Scientist: The target is an aspartyl-phosphate phosphatase Spo0E family protein from an Anaerolineae bacterium, possibly just one domain of it.

Target sequence: MSETQGTISLKIARLEQQLKILSLQKQLSNNYPDHQAQLISKELTAQLQLQQMIEFRDKVYAPVNRQ

The binder is an antibody Fv, with heavy (HC) and light (LC) chains each numbered sequentially.

Starting sequences: VH: QVQLVQSGAEVKKPGASVKVSCKASGYNFTDYIIHWVRQAPGQGLEWMGNIFPRLGSTNYAEKFKNRVTMTRDTSISTAYMELSRLRSDDTAVYYCARGRFARALPYWGQGTLVTVSS VL: DIVMTQSPLSLPVTPGEPASISCRSSQNLLSSDGNTLFEWYLQKPGQSPQLLIYKVSNRFSGVPDRFSGSGSGTDFTLKISRVEAEDVGVYYCFQYSFQPATFGQGTKVEIK

What is the site like?

Colleague: It is helical, with leucines and isoleucines set among glutamines and charged residues. Every structure and binding outcome we discuss is computed, not measured.

Scientist: Take HC I33N, HC R103P and LC D33R together. HC I33 rests against target Q47, HC R103 hydrogen-bonds to Q47 and the backbone of L44, and LC D33 grazes T45 and L48. How does this design compare with the starting one?

Colleague: Its predicted binding falls far short. It has no reliable modelled position, so its contacts are unknown. Proline could distort HC's third binding loop, but no single substitution can be blamed.

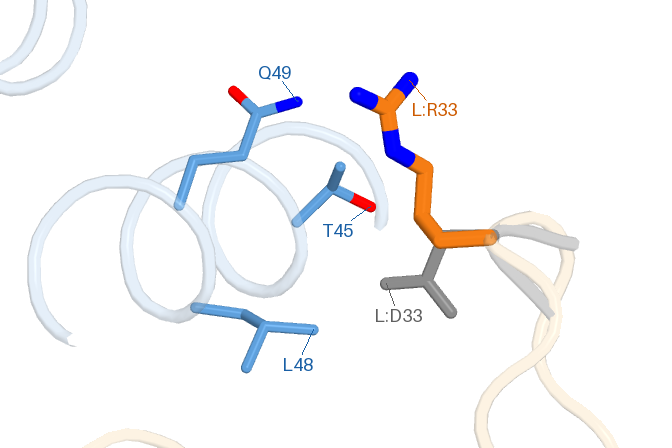
LC D33R, overlaid on the earlier design's pose near target T45, L48 and Q49, with the old side chain gray, the new one orange and target residues blue. The close-ups each come from a single predicted structure, whose polar contacts are dashed; the text goes by what most predictions agree on, which may be fewer bonds.

Scientist: HC Y27 brushes target Q67, HC S57 brushes S23, and HC A102 sits against L48. True or false: HC Y27V, S57G and A102V together leave binding about equal?

Colleague: False; predicted binding is far worse, again without a trustworthy pose. Valine might crowd L48, or the other substitutions might unsettle their loops. The starting design remains the parent sequence.

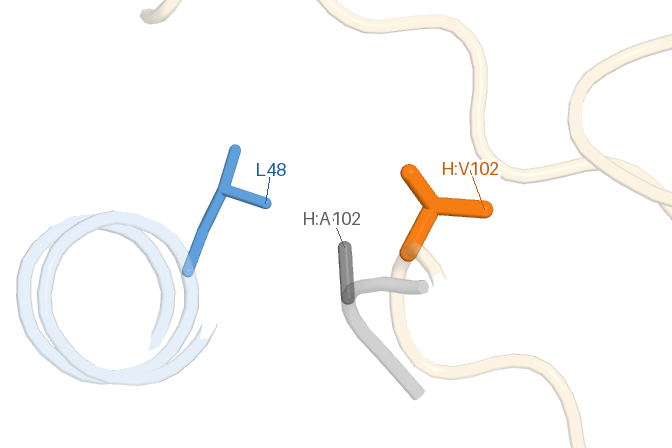
HC A102V, overlaid on the earlier design's pose beside target L48.

Scientist: How should HC I33L, HC R103I and LC Y96W together rank? HC I33 meets target Q47, HC R103 bonds to L44 and Q47, and LC Y96 lies against L44.

Colleague: Above the parent sequence in predicted binding, so all three carry forward. HC L33 keeps Q47 and LC W96 keeps L44, while HC I103 has no lasting target contact. Elsewhere, HC Y32 reaches E55, HC F52 reaches L19 and the HC F101 backbone bonds to Q51, though HC D31 loses its salt bridge to R57. The loops may settle better, but the credit belongs to the group.

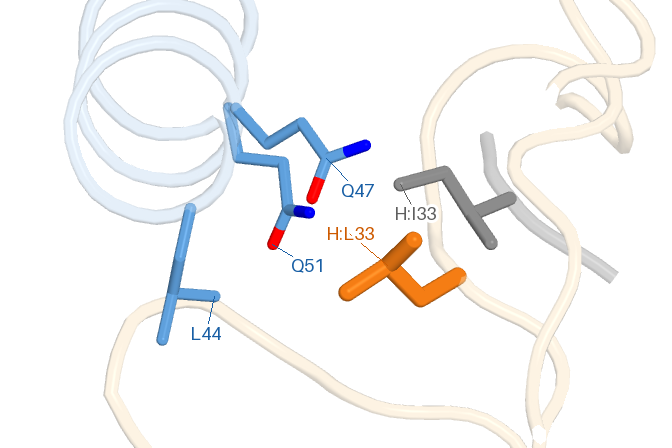
HC I33L with target L44, Q47 and Q51.

Scientist: I'm thinking about HC L33N alone, where leucine touches target Q47. Worth it?

Colleague: Probably not; binding is predicted to fall. Asparagine hydrogen-bonds to Q47 and LC W96 gains L48, but HC F52 loses L19. The new bond may not repay the cost of taking a polar group out of water.

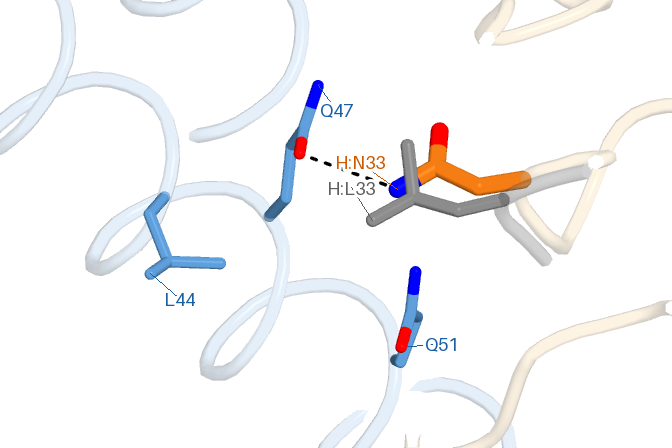
HC L33N with target L44, Q47 and Q51.

Scientist: HC L55 nestles against target L19 and K20. How does HC L55I compare with the parent sequence?

Colleague: It matches it closely in predicted affinity, so leucine stays. Isoleucine keeps both contacts, suggesting that either shape can cover L19 and the hydrocarbon stretch of K20.

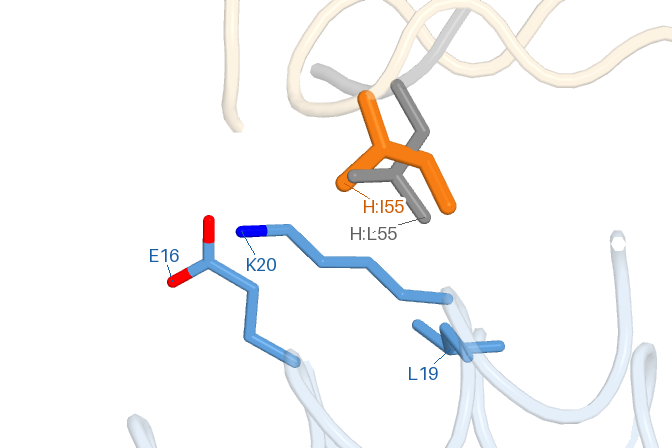
HC L55I with target E16, L19 and K20.

Scientist: LC Q99 lies against target I40. My claim is that LC Q99I binds about as well as the parent sequence. Is that true?

Colleague: No, it is predicted to bind better and becomes the parent sequence. Isoleucine keeps the I40 contact, and LC W96 now also reaches L48. A nonpolar side chain probably suits I40 better than an amide, which cannot hydrogen-bond with a hydrocarbon.

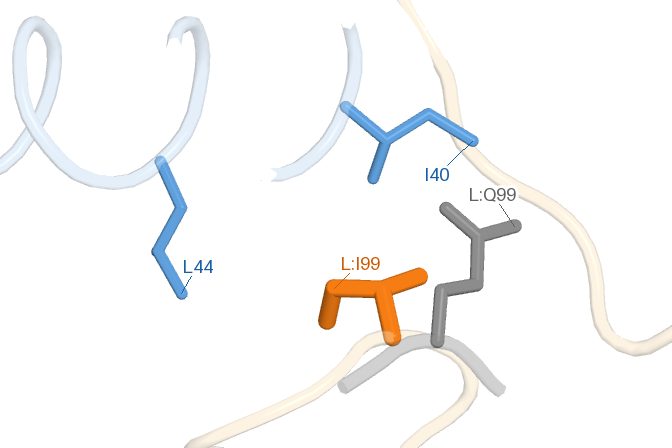
LC Q99I with target I40 and L44.

Scientist: HC F101 leans on target Q52, and its backbone hydrogen-bonds to Q51. Where does HC F101S rank?

Colleague: Level with the parent sequence in predicted binding, and it is not kept. The backbone bond survives and the Q52 contact goes. HC L33 settles against Q47, while HC Y32 loses a hydrogen bond to E55. The ring apparently contributes little overall.

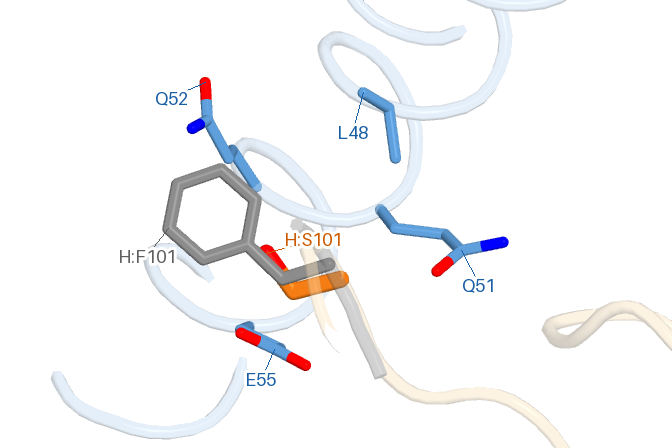
HC F101S with target L48, Q51, Q52 and E55.

Scientist: Is HC F101L worthwhile, replacing that same phenylalanine beside target Q51 and Q52?

Colleague: Probably, yes. A gain is predicted, and it joins the parent sequence. Leucine retains the backbone bond and fits against Q51, Q52 and E55. Their polar tips sit on hydrocarbon stems, which a branched side chain may cover better than a flat ring or a small serine.

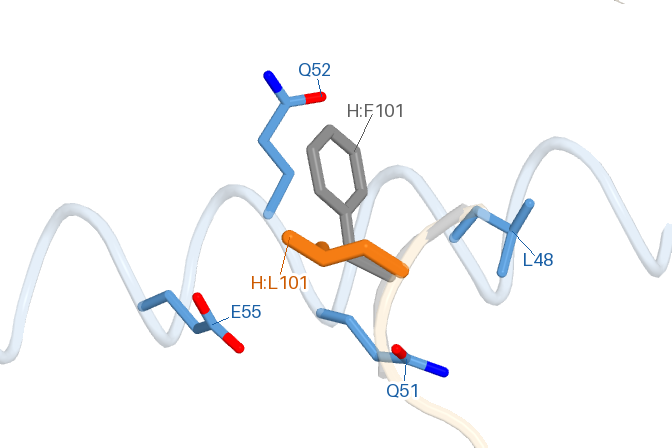
HC F101L with target L48, Q51, Q52 and E55.

Scientist: HC D31 touches target I54 near the like-charged D58. HC S57 skims S23, E43 and Q47, and HC N59 hydrogen-bonds to K26 and E43. How do HC D31W, S57H and N59W together compare?

Colleague: They fall far below the parent sequence in predicted binding, and no dependable pose emerges. Three larger side chains may crowd the interface, and tryptophan is unlikely to reproduce both of asparagine's bonds, but their effects cannot be separated.

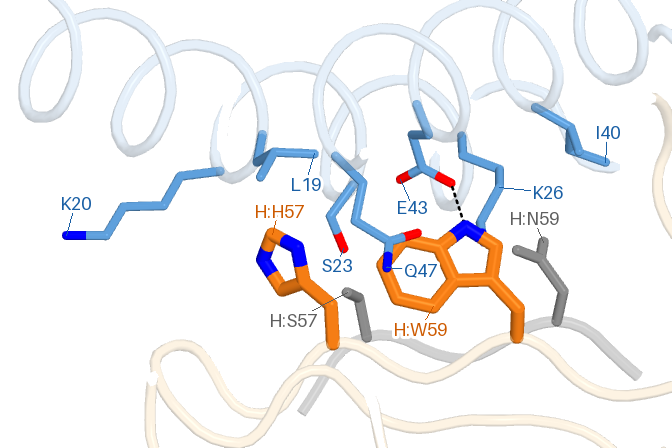
HC N59W and S57H with target L19, K20, S23, K26, I40, E43 and Q47.

Scientist: HC D31H alone replaces that aspartate beside target I54 and D58. True or false: binding stays about equal?

Colleague: True, as predicted, so aspartate stays. Histidine keeps the I54 contact and removes the like-charge pairing. That repulsion may be mild, perhaps because water screens it.

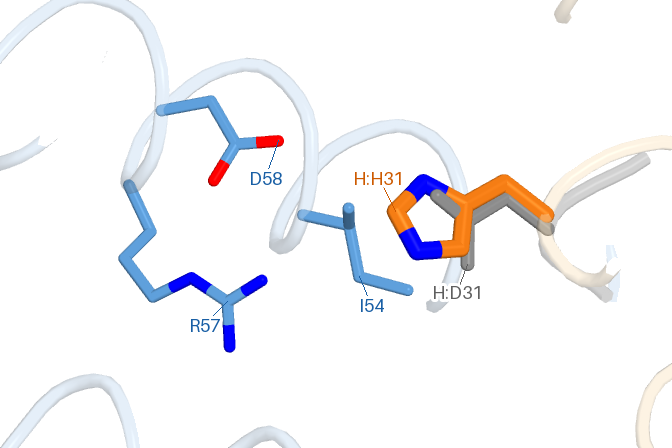
HC D31H with target I54, R57 and D58.

Scientist: HC L101 contacts target Q51, Q52 and E55. How would you rank HC L101A?

Colleague: Below the parent sequence in predicted affinity. The backbone bond to Q51 remains, but the side-chain packing disappears. At Q47, HC L33 gains contact and HC F52 loses it. This supports the idea that leucine's fit supplies its advantage.

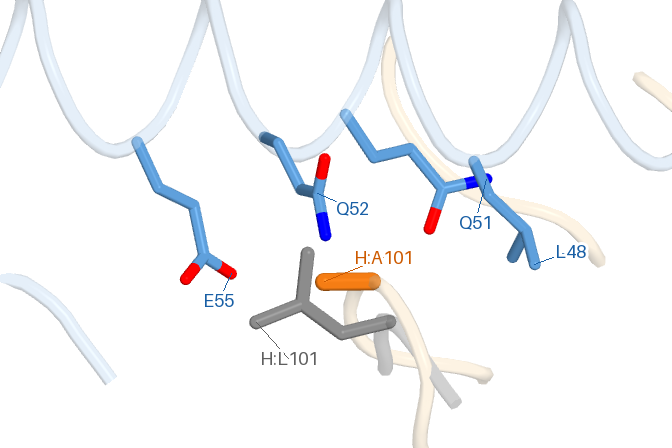
HC L101A with target L48, Q51, Q52 and E55.

Scientist: LC D33 now touches target T45 and hydrogen-bonds to it. Is LC D33T worth making?

Colleague: Not for binding; no change is expected, and it is not adopted. Threonine stays against T45 without the hydrogen bond, so that bond seems to add little.

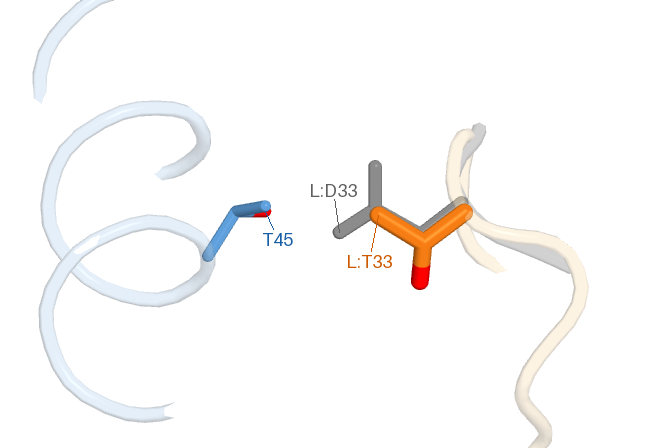
LC D33T with target T45.

Scientist: Consider HC L33I, HC L101F and LC W96Y, all restoring starting residues. HC L33 only grazes target L44, Q47 and Q51, HC L101 covers Q51, Q52 and E55, and LC W96 spans L44 and L48. How does that design compare?

Colleague: It is predicted to bind far worse than the parent sequence. HC I33 meets Q47, but HC F101 packs only against Q52, keeping its backbone bond, and LC Y96 reaches only L44. Lost coverage probably matters. The earlier single substitution implicates HC position 101, while the shares of the other two are unresolved.

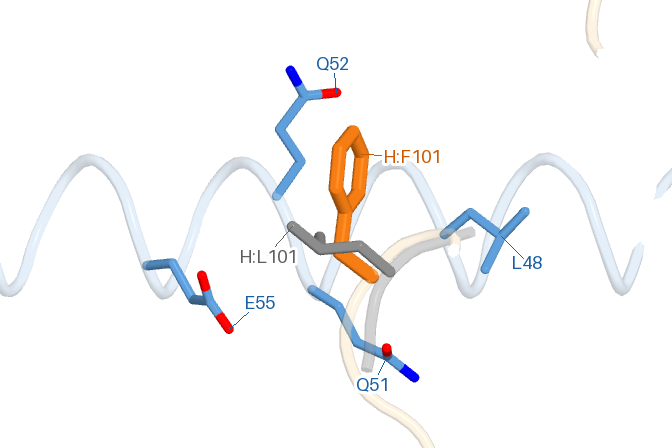
HC L101F with target L48, Q51, Q52 and E55.

Scientist: Suppose I say LC D33H, replacing the aspartate bonded to target T45, binds about like the parent sequence. Is that so?

Colleague: Yes, the prediction is about equal, and aspartate stays. Histidine both touches and hydrogen-bonds to T45. Together with threonine, it suggests that this position needs no negative charge.

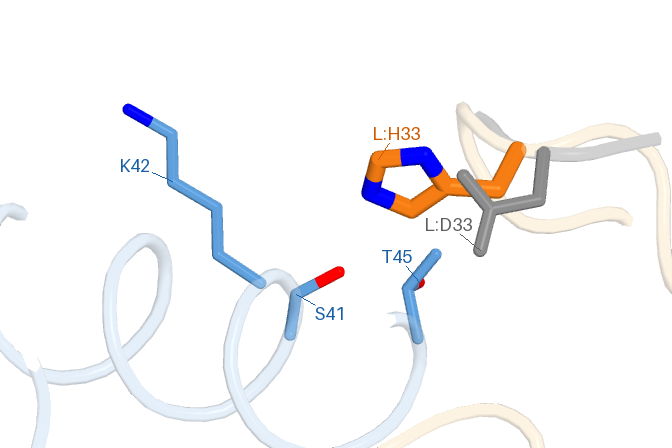
LC D33H with target S41, K42 and T45.

Scientist: Where does HC L55K rank, replacing the leucine against target L19 and K20?

Colleague: Below the parent sequence in predicted binding. Lysine gives up both contacts and only grazes E16, while the hydrogen bond to E43 passes from HC N59 to HC S57. Losing nonpolar cover that leucine and isoleucine both provide, and adding positive charge near K20, probably explain the drop.

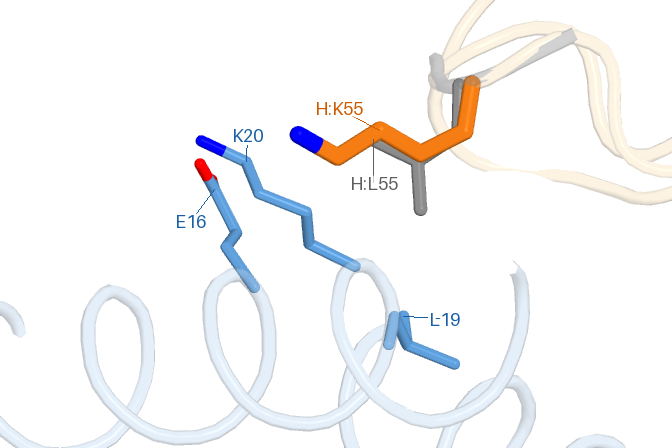
HC L55K with target E16, L19 and K20.

Scientist: Which design is best overall?

Colleague: The one carrying HC I33L, F101L and R103I with LC Y96W and Q99I. It is predicted to bind far better than the start, and its modelled interface is reliable.

Final sequences: VH: QVQLVQSGAEVKKPGASVKVSCKASGYNFTDYLIHWVRQAPGQGLEWMGNIFPRLGSTNYAEKFKNRVTMTRDTSISTAYMELSRLRSDDTAVYYCARGRLAIALPYWGQGTLVTVSS VL: DIVMTQSPLSLPVTPGEPASISCRSSQNLLSSDGNTLFEWYLQKPGQSPQLLIYKVSNRFSGVPDRFSGSGSGTDFTLKISRVEAEDVGVYYCFQWSFIPATFGQGTKVEIK

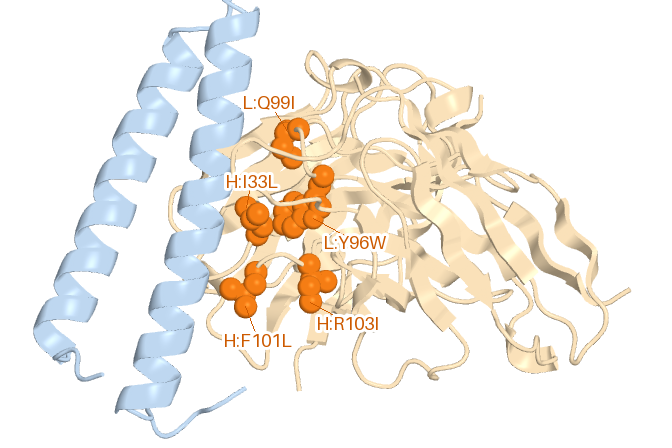
The whole final complex, with the target pale blue, the binder pale orange and side chains that differ from the start as orange spheres.

Scientist: So what does this target want from a binder?

Colleague: The predictions favor well-fitted nonpolar side chains: leucine at HC 101 against target Q51, Q52 and E55, isoleucine at LC 99 against I40, and leucine or isoleucine at HC 55 against L19 and K20. LC W96 covers L44 and L48, though its benefit is never isolated, and HC F52 covers L19, Q47 and L50.

Around these, the model retains salt bridges from HC R54 to E16 and HC R100 to E55. It also keeps hydrogen bonds from HC N59 to K26 and E43, HC Y32 to E55, and the HC 101 backbone to Q51, none tested alone. HC 31 and LC 33 tolerate the single polar replacements tried, without predicted gain.

The predictions argue against asparagine at HC 33, lysine at HC 55, trading HC L101 for a small or aromatic residue, and enlarging HC 31, 57 and 59 all at once.